A protein surface that mixes oily side chains with charged ones sets a binder an awkward problem: it has to cover the oily parts without leaving the charges cut off from water and short of a partner. The site considered here, on a bacterial T/G mismatch-specific endonuclease, is such a surface, formed by helices and a neighbouring strand. The binder is a nanobody. Every structure and every effect on binding described here is a computational prediction, not a measurement.

Target sequence: MQNVLSKNNKAEILIRKSIFRLGIRYRLHDNRLPGCPDIVIPKHKTVIFINGCLWHGHNCKRGAIPKTNIKYWTEKIKRNKERDFENIMDLFLLNWRVITIWECSFRGLGKDNINILASECYRFLISGERYLELDSSFKSLIYKAKSP

Starting nanobody: QVQLVESGGGSVQAGGSLRLSCAASGSTSSIQVMGWFRQAPGKEREGVAALEIGDGLTYYANSVKGRFTVSLDNAKNTVYLQMNSLKPEDTALYYCAALARTSYNGGALTGKLYWGQGTQVTVSA

This is the structural model for those sequences.
Amino acid sequence: MQNVLSKNNKAEILIRKSIFRLGIRYRLHDNRLPGCPDIVIPKHKTVIFINGCLWHGHNCKRGAIPKTNIKYWTEKIKRNKERDFENIMDLFLLNWRVITIWECSFRGLGKDNINILASECYRFLISGERYLELDSSFKSLIYKAKSP
Amino acid sequence: QVQLVESGGGSVQAGGSLRLSCAASGSTSSIQVMGWFRQAPGKEREGVAALEIGDGLTYYANSVKGRFTVSLDNAKNTVYLQMNSLKPEDTALYYCAALARTSYNGGALTGKLYWGQGTQVTVSA
């Protein structure tokens, strides 16, 4: 129930601090917007969702369905994905831009590497693009960039 | 790199039905979402319906729920909008749109939005 939501807020807090250090003002958890985005950046008309891969059904290793109560979890995750899609579509209709940060993009990263992820969000904010998705592919890129 | 061609627009009396089609060509394997927008004279463009290619998730604007159905023929890369119980308020230029995934620096995925030229739907009282 309530405990399904991870309290692994360390990464979210580090991401928010990195964004703030780059000069970006934000709001948290605006209930007036579809999906109650984790971070709202009004100046750039952009929202950020920080999604757990299991709970939101990401197609990666961390998104695998639990073996226990498979039917329940399959239906629950399907409904969450439907709700996520509806929320993102509603945000686009309100002319909001969307960043989705998947857990697999930052799990296991230290503070310096999270700054690189935040810099990519900043690049998006000053672009004309409508949607950004960061997943495990981006984490692999961070690792390669640190290897001189 | 994605081209979209709409068809199926026309005139119909209130209560009638129309089916719109949107055929995608080009780099169609990159398409994540296909959908429909509409714009009535003097109004801003608004979303109508959308379909997510991978999982088949659908979205409908509240004004069309229960009346419109979006569907996909994967073999033809074609999305349809079945419009039933049409009302004069549905009169608009209907646009097909596709959100295609692109790679940026090999690690970040961005979405680029492609538009069709539009097909007119007119619903008379």
């Amino acid at each position: 129930m309530q405990n399904v939501l991870s309290k692994n807020n360390k990464a979210e807090i580090l991401i928010r601090k990195s964004i703030f250090r780059l000069g970006i003002r934000y709001r948290l958890h605006d209930n007036r917007l579809p999906g109650c985005p984790d971070i709202v950046i009004p100046k750039h008309k952009t929202v950020i969702f920080i999604n757990g891969c299991l709970w939101h059904g990401h197609n990666c290793k961390r998104g695998a369905i639990p073996k226990t109560n498979i039917k329940y979890w399959t239906e629950k995750i399907k409904r969450n994905k439907e709700r996520d899609f509806e929320n993102i579509m509603d945000l686009f209709l309100l002319n909001w831009r969307v960043i989705t940060i998947w857990e697999c993009s930052f799990r296991g990263l230290g503070k310096d590497n999270i700054n690189i992820l935040a810099s990519e969000c900043y690049r998006f904010l000053i672009s004309g693009e409508r949607y950004l998705e960061l997943d495990s592919s981006f984490k692999s890129l961070i690792y390669k960039a640190k290897s001189p | 790199q994605v081209q979209l061609v709409e068809s199926g627009g026309g005139s119909v009396q209130a209560g009638g039905s129309l089916r719109l089609s949107c055929a995608a060509s080009g780099s169609t394997s990159s398409i994540q979402v296909m959908g429909w927008f509409r714009q009535a004279p003097g109004k801003e463009r608004e979303g109508v319906a959308a379909l997510e290619i991978g999982d088949g998730l659908t979205y409908y604007a509240n004004s069309v729920k229960g009346r419109f159905t979006v569907s996909l023929d994967n073999a033809k890369n074609t999305v349809y909008l079945q419009m039933n119980s049409l009302k004069p308020e549905d009169t608009a230029l209907y646009y097909c749109a596709a959100l295609a995934r692109t790679s940026y620096n090999g690690g970040a995925l961005t979405g680029k939005l492609y538009w069709g030229q539009g097909t007119q739907v007119t619903v008379s009282a």

Residues are numbered sequentially along each chain, not by an antibody scheme. At the outset, the nanobody's CDR1, CDR2 and framework residue Phe37 face the target helix that carries Phe85, Met89 and Leu93, while CDR3 runs along the target strand around Tyr131 and Glu133. Each mutant is built on the current lead, meaning the best design so far, and compared with it.

What comes of changing leucine 113 to phenylalanine, in CDR3? The mutant ranks higher and becomes the current lead. Leucine only grazes the target's Arg130, whereas the phenylalanine ring lies against both Arg130 and Phe92. A broad, flat side chain probably suits this spot because it can meet another ring and the long stem of an arginine at once. Elsewhere, the binder's Asn105 reaches target Leu141, and its Gly107 loses a backbone hydrogen bond to target Phe138.

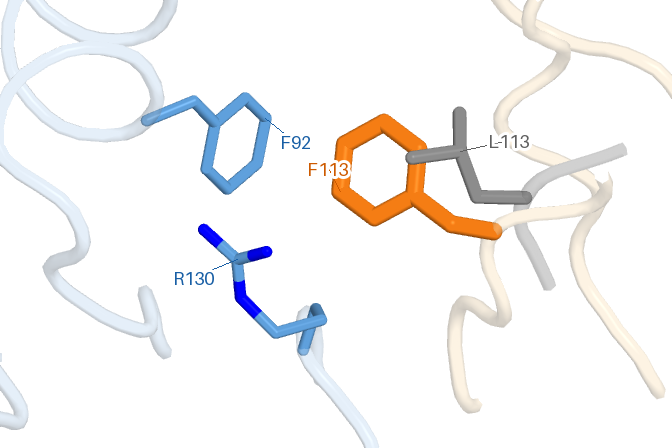
Leucine 113 to phenylalanine beside target Phe92 and Arg130, with the old side chain in gray, the new one in orange and target residues in blue. Dashes in these pictures mark polar contacts in a single prediction; only those that persist from model to model count as bonds in the text.

How does CDR2 take alanine 50 to methionine together with glutamate 52 to tryptophan? The pair is predicted to weaken binding and is dropped. In the lead, Ala50 touches the target's Met89 and Glu52 rests on its Phe85. The mutant cannot be placed on the target with confidence, so its contacts are unknown. Two larger side chains may crowd the helix, but the effect of either alone cannot be told.

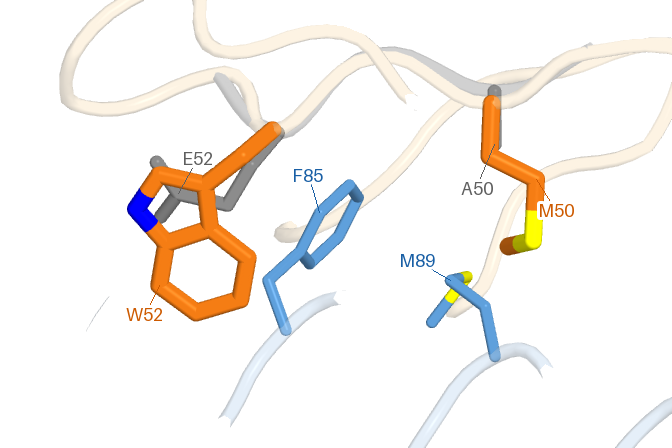
Alanine 50 to methionine and glutamate 52 to tryptophan, laid onto the earlier design's pose near target Phe85 and Met89.

What is the effect of glycine 111 to alanine, in CDR3? It brings a large predicted gain, and the alanine is carried forward. The backbone here still hydrogen-bonds to the backbone of target Arg130 and Tyr131, and the added methyl group now presses against Tyr131. Along the loop, the binder's Thr102 gains a hydrogen bond and packing with target Glu129, and Tyr104 hydrogen-bonds to target Asp135, although Asn105 leaves Leu141. Alanine is less flexible than glycine, so it may steady the loop as well as fill a small gap.

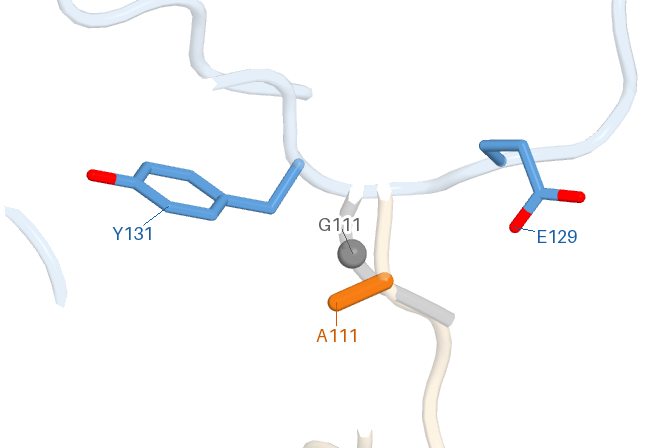
Glycine 111 to alanine, with target Glu129 and Tyr131.

What if glycine 107 to valine is combined with phenylalanine 113 to glycine, both in CDR3? The modelled interaction gets much weaker, and the lead is unchanged. Val107 finds the target's Phe138 and Leu141, but gives up the backbone hydrogen bond that Gly107 makes to Asp135 in the lead. Gly113 has no side chain to replace the ring on Phe92 and Arg130. Binder residues Thr102, Tyr104 and Gly106 lose contacts too. The new oily contact seems a poor trade for a ring and a well-seated loop, though the two edits cannot be judged separately.

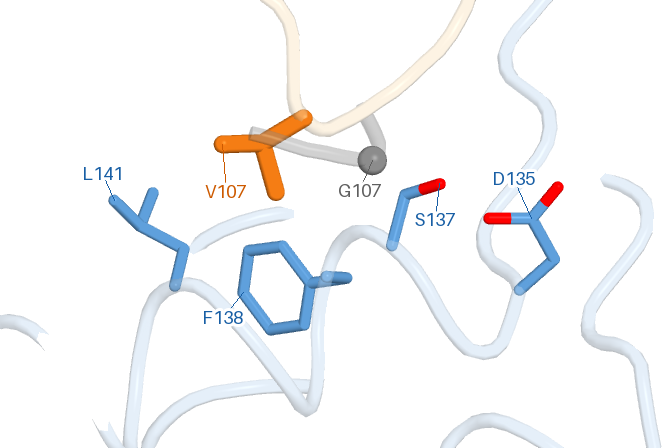
Glycine 107 to valine, with target Asp135, Ser137, Phe138 and Leu141.

Where does CDR3 stand after leucine 109 to isoleucine and lysine 112 to arginine? The mutant ranks about level with the lead and is not adopted. Ile109 keeps the backbone hydrogen bond to target Glu133 but loses leucine's packing on Tyr131. Arg112 forms a salt bridge with target Glu129, which lysine hardly reaches, while the binder's Tyr104 lets go of Asp135. Gains and losses may cancel, and an exposed salt bridge often earns little because water already satisfies both charges.

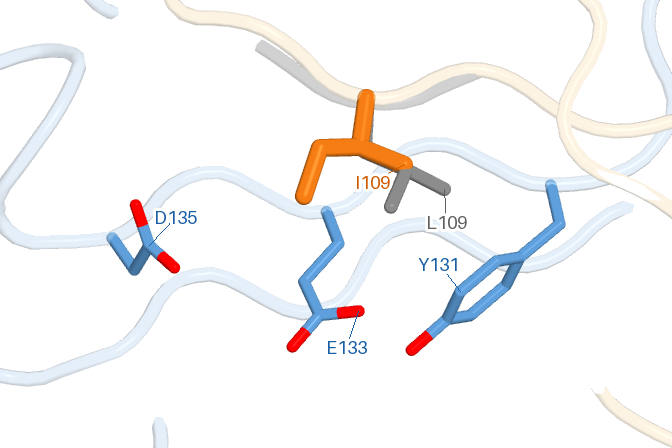
Leucine 109 to isoleucine, with target Tyr131, Glu133 and Asp135.

How do threonine 58 to asparagine in CDR2 and threonine 102 to glutamate in CDR3 fare together? They give a large predicted loss, and both threonines stay. Position 58 only skims the target's Phe85 with either side chain. Thr102, however, hydrogen-bonds to and rests against target Glu129, and Glu102 holds no lasting contact. The hydrogen bonds from binder Tyr104, Gly106 and Gly107 vanish as well. Repulsion between the two glutamates is a likely cause, although the accompanying edit leaves that unproven.

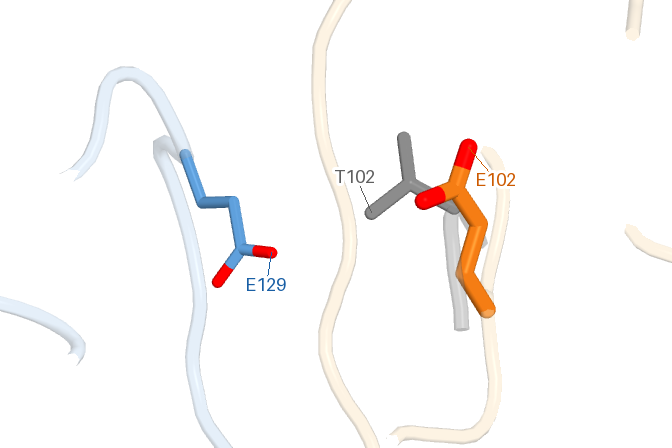
Threonine 102 to glutamate, with target Glu129.

What happens with leucine 99 to asparagine, in CDR3? This mutant ranks far lower and is set aside. Leu99 sits against the target's Phe92, and with asparagine there is no reliable pose to inspect. The two side chains are similar in size, which points to polarity as the likely trouble: an amide needs hydrogen-bond partners that a phenyl ring supplies poorly.

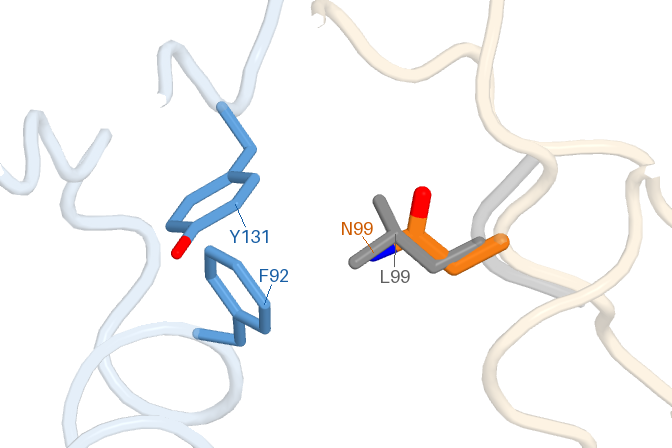
Leucine 99 to asparagine, with target Phe92 and Tyr131.

What follows from valine 33 to isoleucine in CDR1, plus glutamate 52 to leucine in CDR2? The modelled interaction gets stronger, and both edits enter the current lead. The partners are unchanged, with position 33 on the target's Phe85 and Met89 and position 52 on Phe85, so the contacts alone do not explain the gain. Plausibly isoleucine fills the space more fully, and leucine spares the cost of holding a charge against an oily ring. Unlike the tryptophan tried at 52, leucine adds little bulk. The credit belongs to the pair.

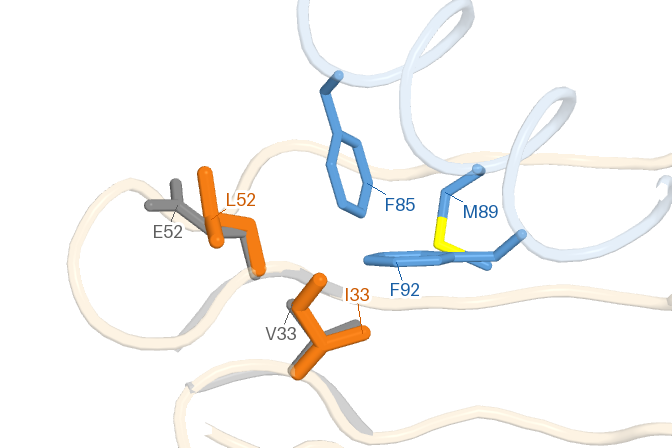
Valine 33 to isoleucine and glutamate 52 to leucine, with target Phe85, Met89 and Phe92.

And leucine 51 to valine, in CDR2? Predicted binding is essentially unchanged, so leucine remains. Either residue only brushes the target's Phe85. Although its neighbours in the sequence both meet the helix, position 51 apparently offers too little surface for a shorter side chain to matter.

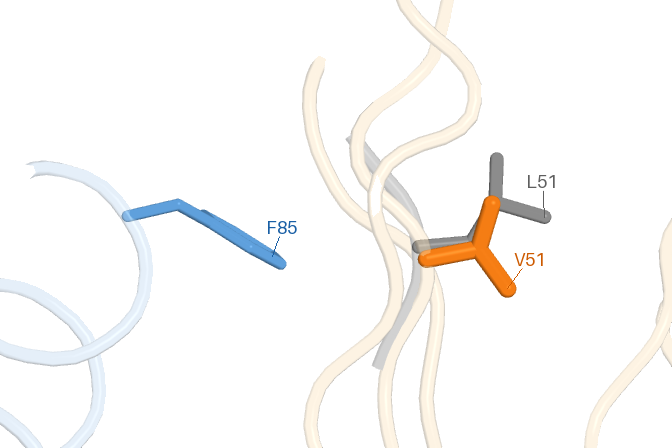
Leucine 51 to valine, with target Phe85.

What results from tyrosine 59 to glutamine in CDR2, alongside alanine 111 to arginine in CDR3? Together they are predicted to weaken binding greatly, and neither is kept. Tyr59 spreads over the target's Phe85, Glu86, Met89 and Leu93 and hydrogen-bonds to Asp90, while glutamine touches only Glu86. Arg111 still meets target Tyr131 and adds a salt bridge to Glu133, but the backbone hydrogen bonds at this position are gone. The nanobody shifts, and its Thr102 and Tyr104 lose their partners. Both parts of the interface suffer, so either edit could be responsible.

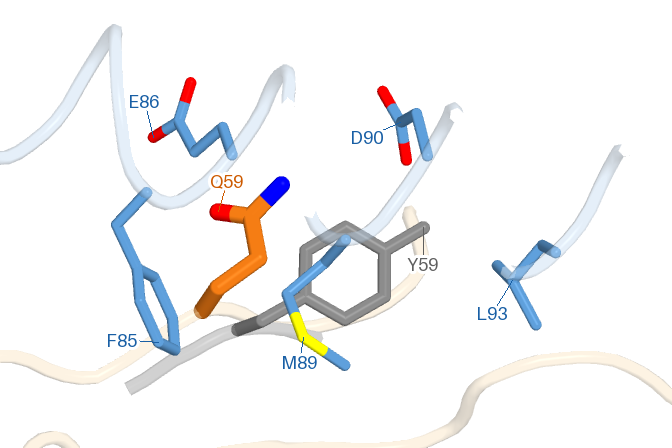
Tyrosine 59 to glutamine, with target Phe85, Glu86, Met89, Asp90 and Leu93.

How does the design respond to leucine 57 to phenylalanine in CDR2 and alanine 108 to isoleucine in CDR3? There is a predicted gain, and this mutant takes over as the current lead. Phe57 keeps leucine's contacts with target Lys81, Glu82 and Phe85 and extends to Lys78. Ile108 retains Glu120 and also reaches the target's Leu134 and Phe138. Each edit covers more surface, probably to good effect, since even lysine and glutamate have oily stems on which a side chain can rest. Their separate shares are unknown.

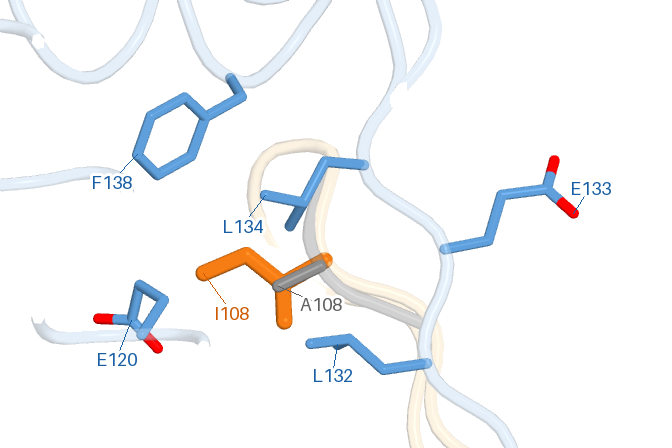
Alanine 108 to isoleucine, with target Glu120, Leu132, Glu133, Leu134 and Phe138.

What about phenylalanine 57 to valine in CDR2, with glycine 107 to lysine in CDR3? The mutant ranks much lower, leaving the lead in place. Valine keeps target Glu82 and Phe85 but falls short of Lys78 and Lys81. Lys107 touches target Leu141 and, like valine before it, forfeits the backbone hydrogen bond to Asp135. The binder's Phe37 and Thr102 also come away from the target. Glycine may permit a backbone shape that other residues resist, though both replacements at 107 come with a second edit.

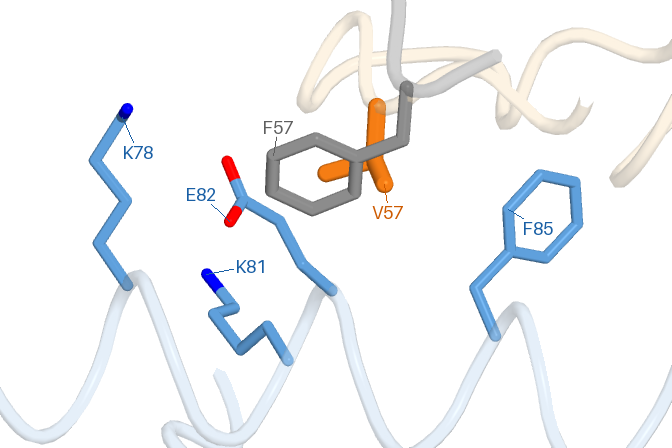
Phenylalanine 57 to valine, with target Lys78, Lys81, Glu82 and Phe85.

What does alanine 111 to aspartate do in CDR3? The modelled interaction becomes far weaker, so alanine is retained. Aspartate still touches target Tyr131, but it trades the backbone hydrogen bonds with Arg130 and Tyr131 for a bond to the backbone of Glu133, close to that residue's negative charge. The binder's Arg101 gains salt bridges to Glu133 and Asp135, yet its Ile33, Phe37 and Ala50 lose contacts on the helix. Repulsion may contribute, but positively charged arginine also accompanies a loss of the same backbone pairing, which suggests this position needs to be small and neutral.

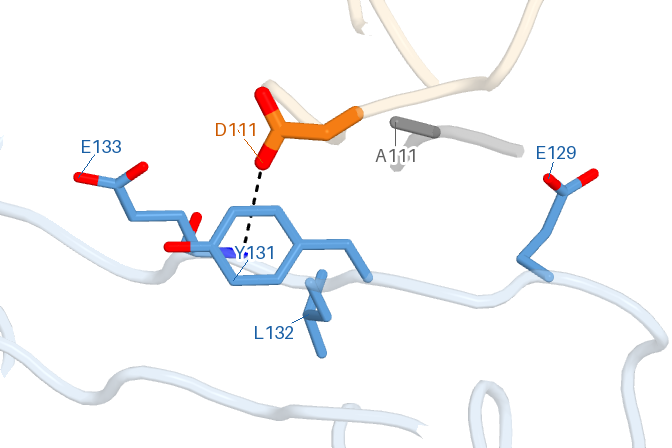
Alanine 111 to aspartate, with target Glu129, Tyr131, Leu132 and Glu133.

How does alanine 50 to valine in CDR2 combine with phenylalanine 113 to tyrosine in CDR3? The outcome is a large predicted loss, and both edits are discarded. The nanobody adopts a different pose, in which position 50 moves from the target's Met89 to Phe85, and position 113 leaves Phe92 and Arg130 for Met89. These contacts may reflect the move more than explain it. Both mutants that enlarge Ala50 rank lower, hinting at limited room, but the new hydroxyl at 113 could also be responsible.

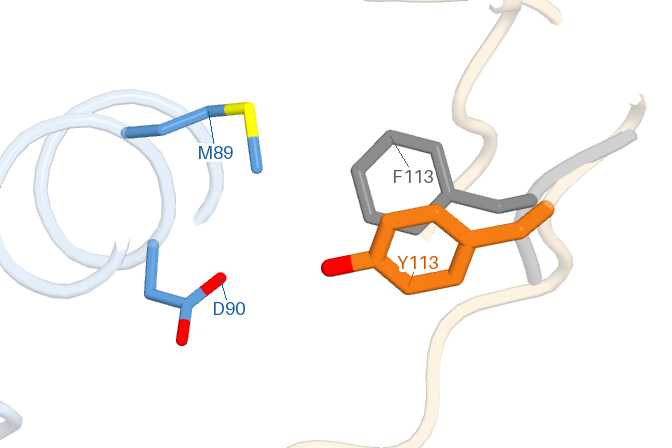
Phenylalanine 113 to tyrosine, with the old binder laid onto the new pose near target Met89 and Asp90.

What becomes of CDR2 with aspartate 55 to proline and phenylalanine 57 to glutamine? This mutant ranks lower and goes no further. Proline loses aspartate's salt bridge to target Lys81 and finds no steady replacement. Gln57 stays on Glu82 and Phe85 and hydrogen-bonds to the Glu82 backbone, but no longer covers Lys78 or Lys81. The new bond apparently cannot make up for the combined loss of a charge pair and a ring.

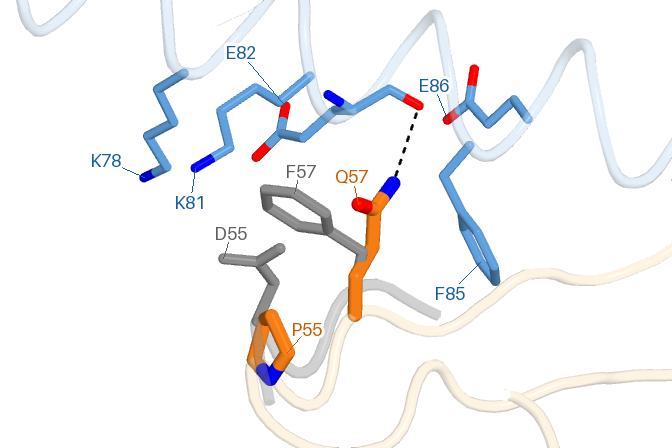
Aspartate 55 to proline and phenylalanine 57 to glutamine, with target Lys78, Lys81, Glu82, Phe85 and Glu86.

What is the result of leucine 51 to isoleucine, in CDR2? The ranking hardly moves, and the lead keeps leucine. Isoleucine, like leucine and valine, makes only glancing contact with target Phe85, which fits a position indifferent among these oily side chains.

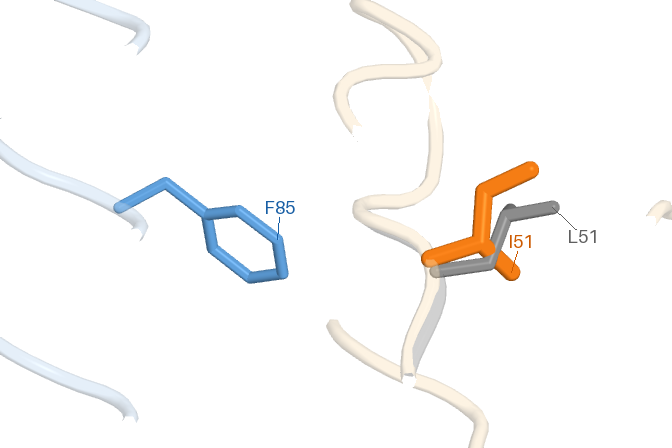
Leucine 51 to isoleucine, with target Phe85.

The best design overall carries valine 33 to isoleucine, glutamate 52 to leucine, leucine 57 to phenylalanine, alanine 108 to isoleucine, glycine 111 to alanine and leucine 113 to phenylalanine. It ranks far higher than the start, and its interface is predicted with confidence.

Final nanobody: QVQLVESGGGSVQAGGSLRLSCAASGSTSSIQIMGWFRQAPGKEREGVAALLIGDGFTYYANSVKGRFTVSLDNAKNTVYLQMNSLKPEDTALYYCAALARTSYNGGILTAKFYWGQGTQVTVSA

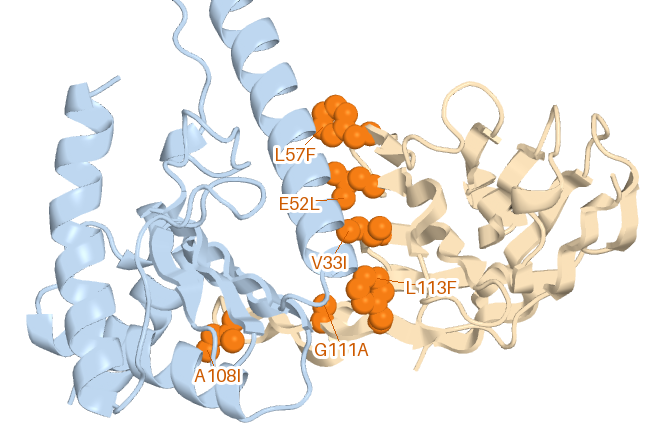
The whole final complex, with the target in pale blue, the binder in pale orange and the side chains that differ from the start as orange spheres.

On the target's helix, the predictions favor oily cover for Phe85, Met89, Phe92 and Leu93. The binder supplies it with aliphatic side chains at 33, 52 and 99, a small alanine at 50, and rings at 37, 57, 59 and 113. Binder Asp55 and the hydroxyl of Tyr59 answer the target's flanking charges, Lys81 and Asp90. Along the strand, the predictions favor intact backbone pairing through binder Gly107, Leu109 and a small, neutral Ala111, with Ile108 reaching target Leu134 and Phe138, and the hydroxyls of Thr102 and Tyr104 meeting target Glu129 and Asp135.

The clearest things to avoid are a polar side chain at 99 and a negative charge at 111, each tested alone. Paired edits also argue, less firmly, against bulk at 50, an acid at 102, a side chain at 107 and removing the rings at 57, 59 or 113. No mutant that adds a salt bridge ranks higher, so the predictions favor modest additions of oily surface that leave the backbone hydrogen bonds along the strand in place.